# Side-chain replacements in a minibinder against a DUF4252 protein

The target is a DUF4252 domain-containing protein from unclassified Prevotellaceae, and the sequence used may represent a single domain. Its binding site spans a set of β-strands and the neighboring helices, which a 63-residue minibinder engages mainly through its first helix and second strand.

Target sequence: MKRLVILLAFTACQLFAMAQKELHIGPLFEGKIVPHDQMVETRVRGRSLSKYGLTYFHSLRFEPSGKEEKTLKKLLKEDMAERASQEYKCYIDDEKDLYQVFMQLPAVNGKNRMLCYKQHYDRVLVIYMEGPGASFNTLEKMSNK

Starting binder sequence: SEVRSSSSSVIELIFDFLEEFAERAERRVLRAARRRGADADDREYTVNVGDDEITLRPRRPRQ

The predicted pose of the binder on its target:
């Protein structure tokens, strides 16, 4: 009986960990695609976020190699392909060499979450946000002020 | 969300805002770290600036 319970608990932990993998691009934040020392990483918590309805802001800024860029774009496209069309917005401007994506992620414990990806020439910015205001409508309203 | 010029402009404005916020946070950490005499070679800075806790990991120069 005890051995069976241990095996079931181990299996449930593995499935729970796999279920927590929401994004193919997620390993970027762990330094597994672009090394940490090649990125400027900024994490913010505190009151300056509350006026935007956010509780967490996490940005990565870097210039990927050609291979890293191909990997990132492939993973990002896989993430978008797994979502309904209303859960992301994608904007491409070839004249400006500009590529922008917003993805609305499922809420966790009532907190909205977003992943944003911008590439302008060789420069990439990736932003992850949590909070009641981590939604397109809220960001749109704030950007118009 | 249609692919129209007004929607495209909103997306660019949102990213301009977010990028400016990230860059401002970076500058706030670096300024605070300098006031405390932090070594510029540190891999990661965490400071309290006002009511914010901000962590910055700078990109390392080429080795």
């Amino acid at each position: 009986m005890k051995r069976l319970v241990i095996l079931l608990a181990f299996t449930a932990c593995q499935l729970f960990a796999m279920a927590q993998k929401e994004l193919h691009i997620g390993p970027l934040f762990e330094g597994k695609i672009v090394p940490h020392d090649q990125m400027v990483e900024t994490r913010v918590r505190g009151r300056s976020l509350s006026k935007y309805g956010l509780t967490y802001f996490h940005s990565l800024r870097f210039e990927p190699s050609g291979k890293e860029e191909k990997t990132l774009k492939k993973l990002l496209k896989e993430d978008m392909a797994e979502r309904a069309s209303q859960e992301y917005k994608c904007y491409i401007d070839d004249e400006k060499d500009l590529y922008q994506v917003f993805m609305q992620l499922p809420a966790v414990n009532g907190k909205n979450r977003m992943l944003c990806y911008k590439q302008h020439y060789d420069r990439v910015l990736v932003i992850y946000m949590e909070g009641p205001g981590a939604s397109f409508n809220t960001l749109e309203k704030m950007s118009n002020k | 969300s249609e692919v129209r010029s007004s929607s495209s402009s909103v997306i660019e404005l949102i990213f301009d805002f977010l990028e400016e916020f990230a860059e401002r946070a970076e500058r706030r950490v670096l300024r605070a770290a300098r006031r405390r005499g932090a070594d510029a070679d540190d891999r990661e800075y965490t400071v309290n600036v006002g009511d914010d806790e901000i962590t910055l990991r700078p990109r390392r120069p080429r080795q």

All structures and binding effects described here are model predictions, not experimental findings. Each design alters the binder and is compared with the parent sequence, meaning the best one up to that point.

## Leu13 to Arg

With Leu13 to Arg, the binder is expected to bind about as tightly. In the first helix, Leu13 only grazes target Ser143 and Asn144. Arginine hydrogen-bonds to Asn144, but this apparently peripheral contact brings no clear benefit, and the parent sequence stands.

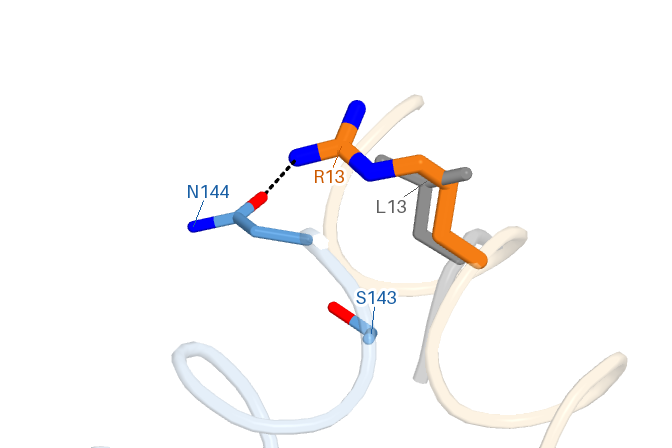
Leu13 to Arg near target Ser143 and Asn144, with the old side chain in gray, the new one in orange and target residues in blue. Here and below, any dashes link polar atoms that lie close in one sampled model; some don't hold up in repeat predictions, and the text doesn't count them.

## Phe15 to Met

Introducing Phe15 to Met keeps the predicted affinity roughly level. The helical Phe15 lies against target Gln100, Phe102, Cys116, Tyr117 and Lys118. Methionine, flexible and also hydrophobic, retains all but Tyr117, while binder Asp16 gains a salt bridge to target Lys118. The replacement is not kept.

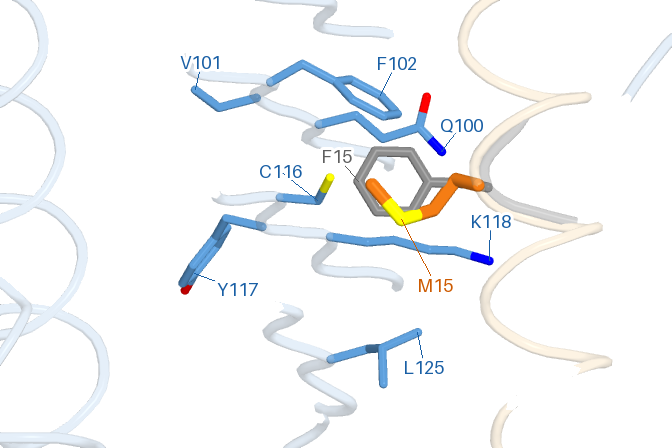
Phe15 to Met with target Gln100, Phe102, Cys116, Tyr117 and Lys118.

## Leu13 to Phe, Glu19 to Gln and Ala22 to Phe

Incorporating Leu13 to Phe, Glu19 to Gln and Ala22 to Phe is predicted to reduce affinity sharply. Phe13 finds no stable partner, and neutral Gln19 gives up the salt bridge to target Lys118. Where Ala22 meets only target Phe57, Phe22 also reaches Thr42 and Ser59, yet binder Glu12 and Ile14 lose contacts farther along the helix. The lost charge pair or a helix displaced by the ring could be responsible. The set is dropped.

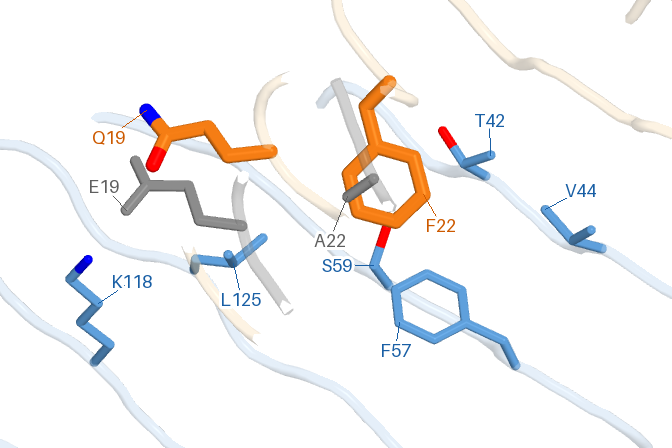
Ala22 to Phe and Glu19 to Gln with target Thr42, Phe57, Ser59, Lys118 and Leu125.

## Ala22 to Leu

Under Ala22 to Leu, modelled binding is essentially unaffected. Leucine extends the contact from target Phe57 to Thr42 and Ser59. There seems to be room for a larger aliphatic group but little reward for it, so Ala22 stays.

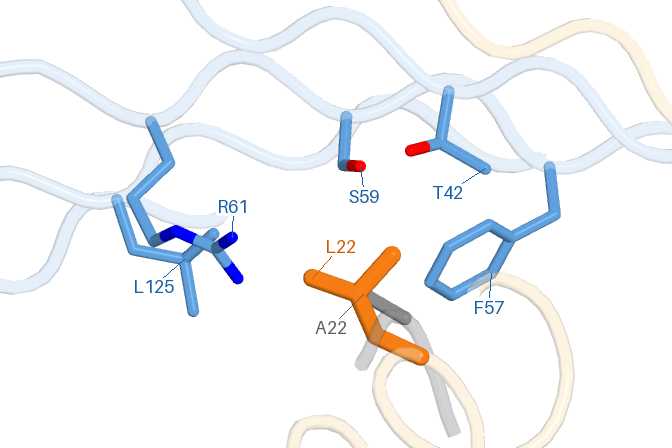
Ala22 to Leu with target Thr42, Phe57 and Ser59.

## Asp51 to Glu

With Asp51 to Glu, the binder is expected to bind with similar strength. Either acid in this loop forms a salt bridge with target Arg47, which may explain the tie, although Glu51 adds a backbone hydrogen bond to that residue. Asp51 is retained.

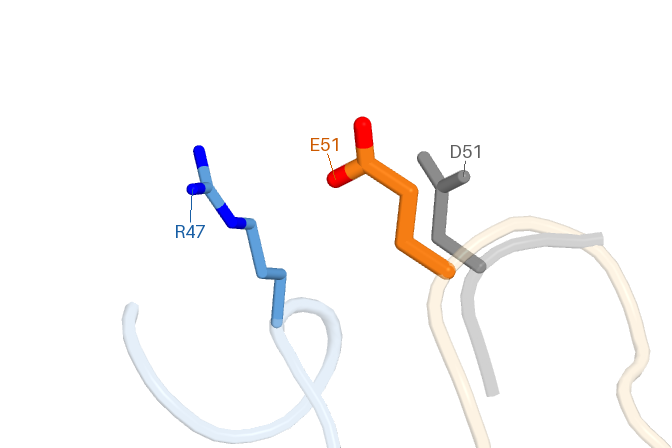
Asp51 to Glu beside target Arg47.

## Ile14 to Val

Introducing Ile14 to Val raises the predicted affinity. Valine, shorter by one carbon, keeps isoleucine's contacts with target Phe136, Leu139 and Glu140 but no longer reaches Phe102. Nearby, binder Phe15, Phe17 and Leu18 pick up target Val101, Ser143 and Leu139, respectively, suggesting that the smaller side chain lets the helix settle more snugly. This design becomes the parent sequence.

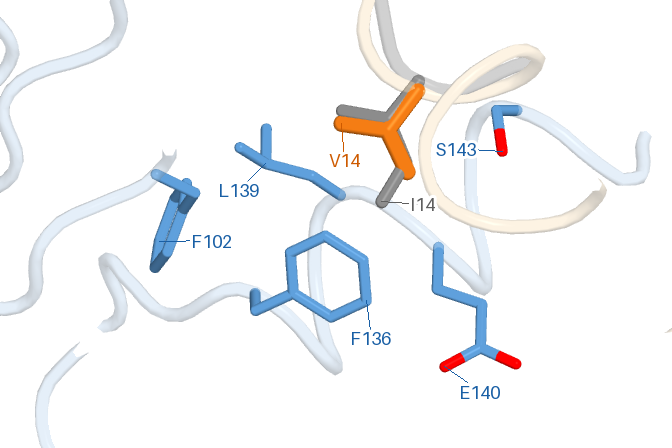
Ile14 to Val with target Phe102, Phe136, Leu139 and Glu140.

## Phe15 to Met in the Val14 background

Incorporating Phe15 to Met alongside Val14 is not predicted to alter affinity appreciably. Methionine exchanges target Tyr117 for Phe102 and preserves the contacts with Gln100, Val101, Cys116 and Lys118. Hydrophobic bulk appears to matter more here than aromaticity. Phe15 remains.

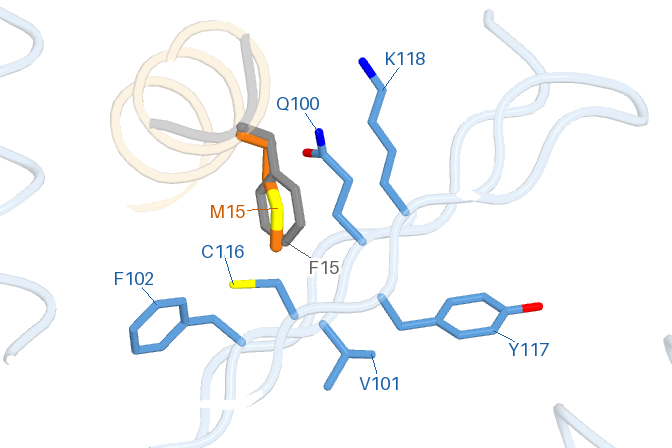
Phe15 to Met with target Gln100, Val101, Phe102, Cys116, Tyr117 and Lys118.

## Glu12 to Ser

Under Glu12 to Ser, computed binding is about the same. The helical Glu12 forms a salt bridge with target Lys96 and rests against Leu98. The short serine loses both but hydrogen-bonds to target Gln100, which may compensate. The parent sequence is unchanged.

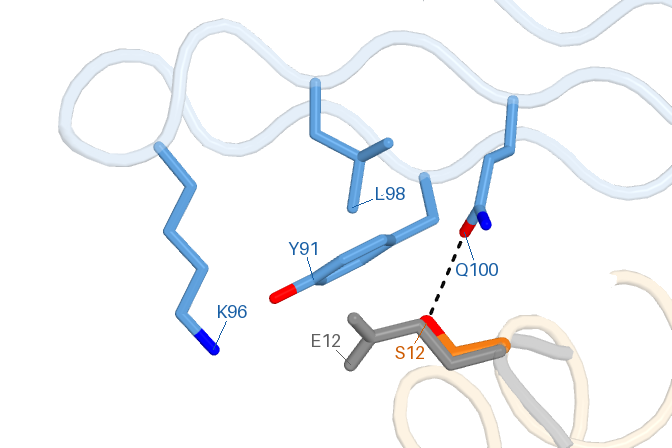
Glu12 to Ser with target Lys96, Leu98 and Gln100.

## Leu13 to Phe

With Leu13 to Phe alone, the binder is expected to bind about as tightly. Like leucine, the ring only brushes target Ser143 and Asn144. It is not adopted, but its tolerance here suggests that the other replacements drove the earlier triple design's decline.

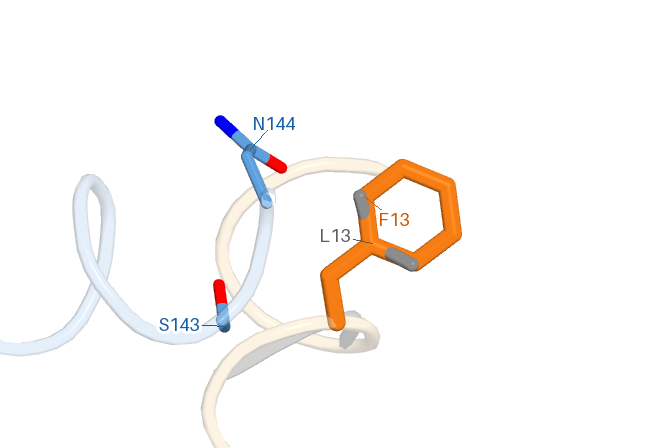
Leu13 to Phe near target Ser143 and Asn144.

## Val3 to Ile

Introducing Val3 to Ile leaves the predicted affinity much as it was. Neither side chain in this N-terminal loop makes lasting contact with the target, so the added carbon has no evident partner. Val3 is kept.

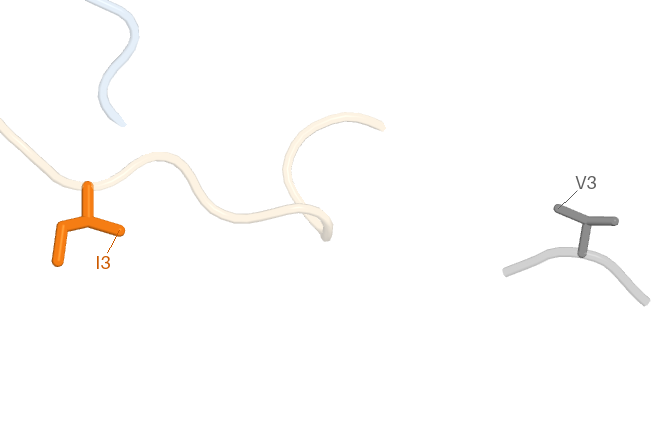
Val3 to Ile, with the old binder overlaid on the new pose and no target residue near enough to draw.

## Ser7 to Gly

Incorporating Ser7 to Gly is expected to have little effect on affinity. Ser7, near the start of the first helix, touches target Tyr91. Glycine removes that contact, which therefore seems dispensable, and the replacement is not carried forward.

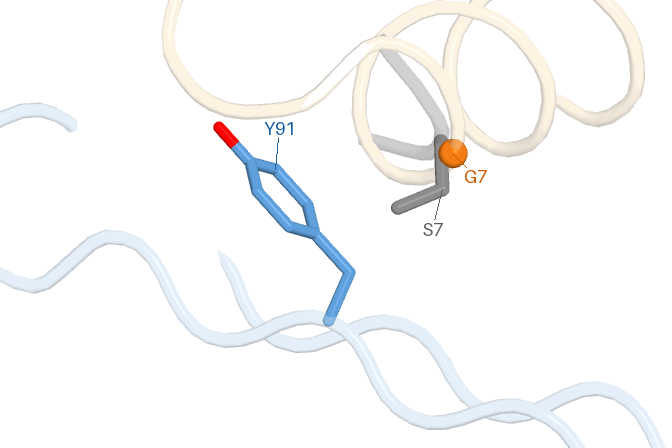
Ser7 to Gly near target Tyr91.

## Leu56 to Ile

Under Leu56 to Ile, predicted binding is worse. In the second strand, Leu56 skims target Val40, Glu41 and Thr42, whereas isoleucine sits more firmly against Val40. These contacts do not explain the decline, and Leu56 stays.

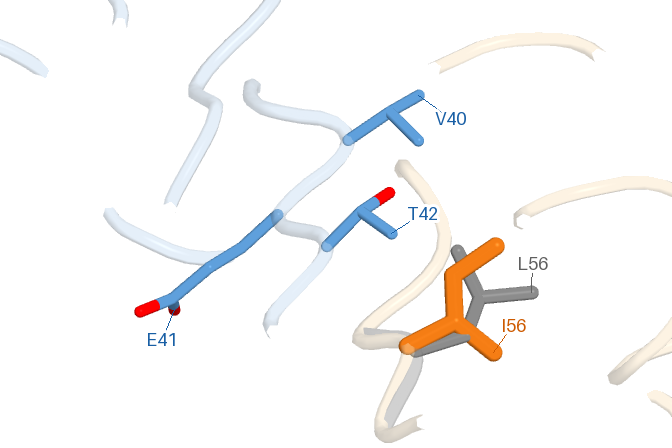
Leu56 to Ile with target Val40, Glu41 and Thr42.

## Ser7 to Pro, Phe21 to Tyr and Glu26 to Gln

With Ser7 to Pro, Phe21 to Tyr and Glu26 to Gln, the binder is expected to bind more tightly. Pro7 loses target Tyr91, although proline often suits the start of a helix. Tyr21 preserves the ring's contacts with target Val44, Leu49, Tyr52 and Phe57 and adds a hydrogen bond to Ser48. Gln26 trades a contact with target Val40 and a salt bridge to Arg61 for a hydrogen bond to Thr42. Binder Glu19 also gains a salt bridge to target Arg123.

The new polar contacts may all help, but no single replacement can be credited. All three enter the parent sequence.

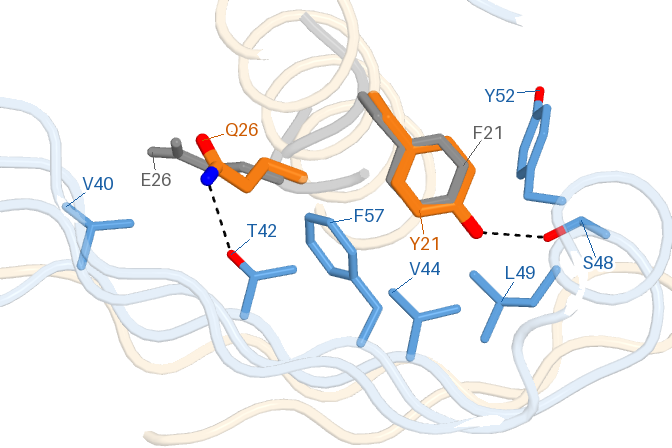
Phe21 to Tyr and Glu26 to Gln with target Val40, Thr42, Val44, Ser48, Leu49, Tyr52 and Phe57.

## Ser6 to Gly, Leu13 to Arg and Ala25 to Ser

Introducing Ser6 to Gly, Leu13 to Arg and Ala25 to Ser roughly maintains the predicted affinity. Loop position 6 stays clear of the target, and Ser25, like alanine, only grazes target Thr42 and Val44. Arg13 hydrogen-bonds to target Ser143 and Asn144, again without evident gain, perhaps because water competes for these groups. None is retained.

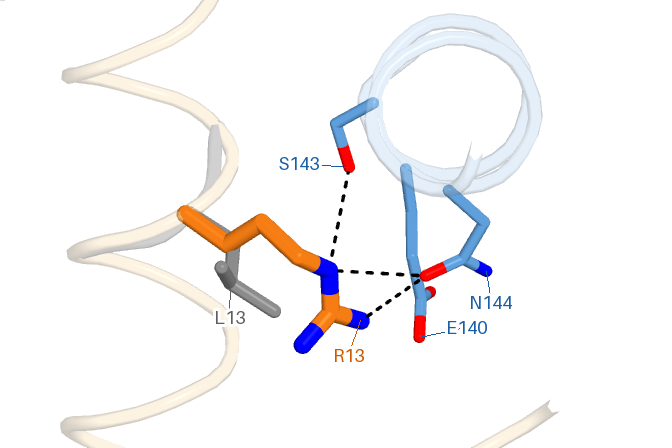
Leu13 to Arg with target Glu140, Ser143 and Asn144.

## Leu18 to Lys

Incorporating Leu18 to Lys is predicted to reduce affinity greatly. Leu18 projects from the helix onto target Ile127, Met129 and Leu139, whereas the lysine variant cannot be placed reliably on the target. Burying a charge among these nonpolar side chains is the likely obstacle, and the replacement is discarded.

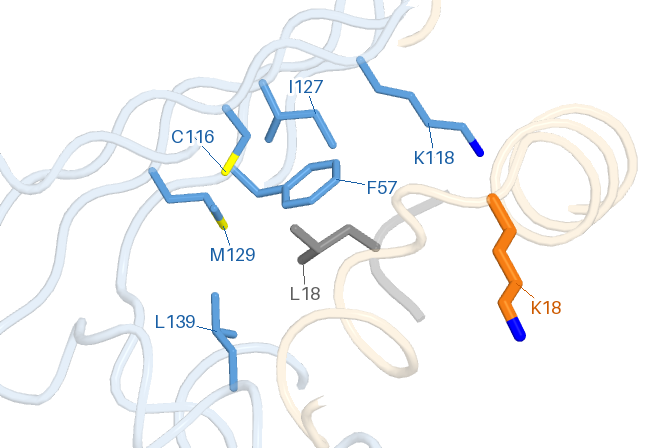
Leu18 to Lys, overlaid on the earlier design's pose, with target Ile127, Met129 and Leu139.

## Phe17 to Tyr, Ala22 to Phe and Glu23 to Arg

Under Phe17 to Tyr, Ala22 to Phe and Glu23 to Arg, modelled binding is much worse. Tyr17 keeps target Tyr52 but loses Ser143. Phe22 reaches beyond target Phe57 to Thr42, Val44, Ser59 and Ile127, and Arg23 turns a salt bridge with target Arg61 into a like-charge encounter. Binder Val10 and Ile11 also lose target Phe136, suggesting a shifted helix.

Both designs containing Phe22 fare badly, but both also remove a salt bridge, so the cause is unresolved. The parent sequence stands.

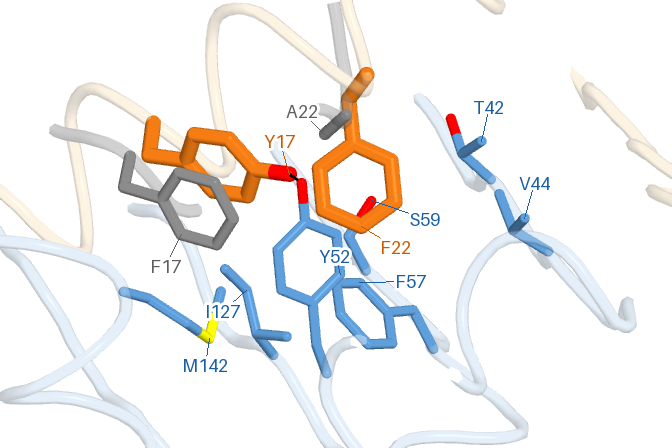
Ala22 to Phe and Phe17 to Tyr with target Thr42, Val44, Tyr52, Phe57, Ser59 and Ile127.

## Arg57 to Glu

With Arg57 to Glu, the binder is expected to bind less tightly. In the second strand, Arg57 lies against target His36 and forms a salt bridge with Glu41. Glutamate keeps the backbone hydrogen bond to Glu41 but loses His36 and puts like charges together. A new salt bridge to target Arg43 apparently does not offset this, so Arg57 is kept.

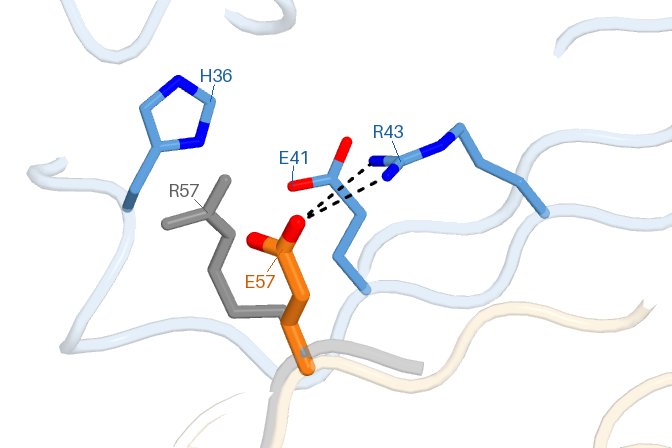
Arg57 to Glu with target His36, Glu41 and Arg43.

## Val10 to Asn

Introducing Val10 to Asn leaves the predicted affinity about level. The helical Val10 touches target Phe136 and Glu140. Asparagine gives up Phe136 but hydrogen-bonds to Glu140, plausibly an even exchange. It is not adopted.

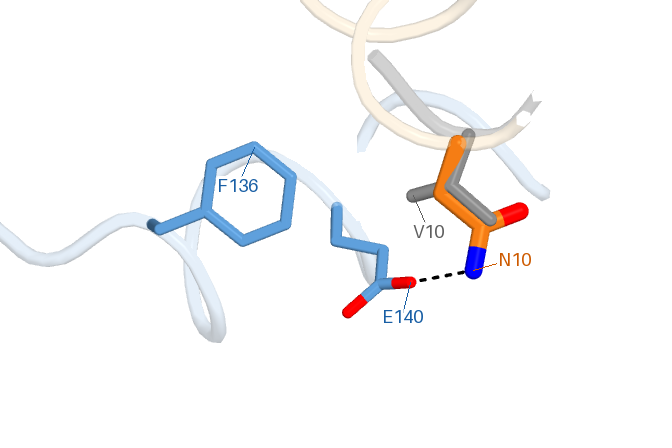
Val10 to Asn with target Phe136 and Glu140.

## The resulting binder and what the predictions favor

The best design overall carries Ile14 to Val together with Ser7 to Pro, Phe21 to Tyr and Glu26 to Gln. It is predicted to bind more tightly than the starting binder, and its interface is modelled with confidence.

Final binder sequence: SEVRSSPSSVIELVFDFLEEYAERAQRRVLRAARRRGADADDREYTVNVGDDEITLRPRRPRQ

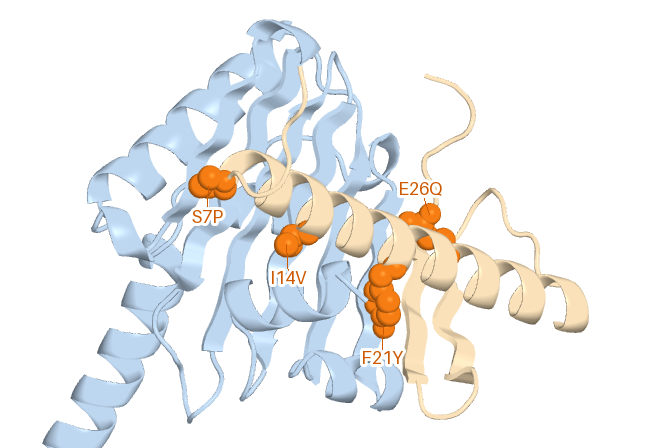
The final complex, with the target in pale blue, the binder in pale orange and side chains that differ from the start as orange spheres.

The predictions favor a hydrophobic face on the binder's first helix. Leu18 suits target Ile127, Met129 and Leu139, valine is preferred to isoleucine at position 14, and position 15 accepts phenylalanine or methionine. An aromatic ring at position 21 meets target Val44, Leu49, Tyr52 and Phe57, with Tyr21 and Gln26 supplying hydrogen bonds in the favored combination. Alanine or leucine serves at position 22.

The binder's second strand pairs with the target backbone at Glu41, Arg43 and Arg45, and the predictions favor leucine at position 56 and arginine at 57. Binder Glu19 and Glu23 complement target Lys118 and Arg61, although neither is tested alone. Positions 3, 10, 12, 13 and 51 tolerate the replacements tried singly, without gain.

The predictions argue against lysine at position 18, isoleucine at 56 and an acid at 57 facing target Glu41. They also disfavor phenylalanine at 22 in combinations that remove a neighboring glutamate's salt bridge.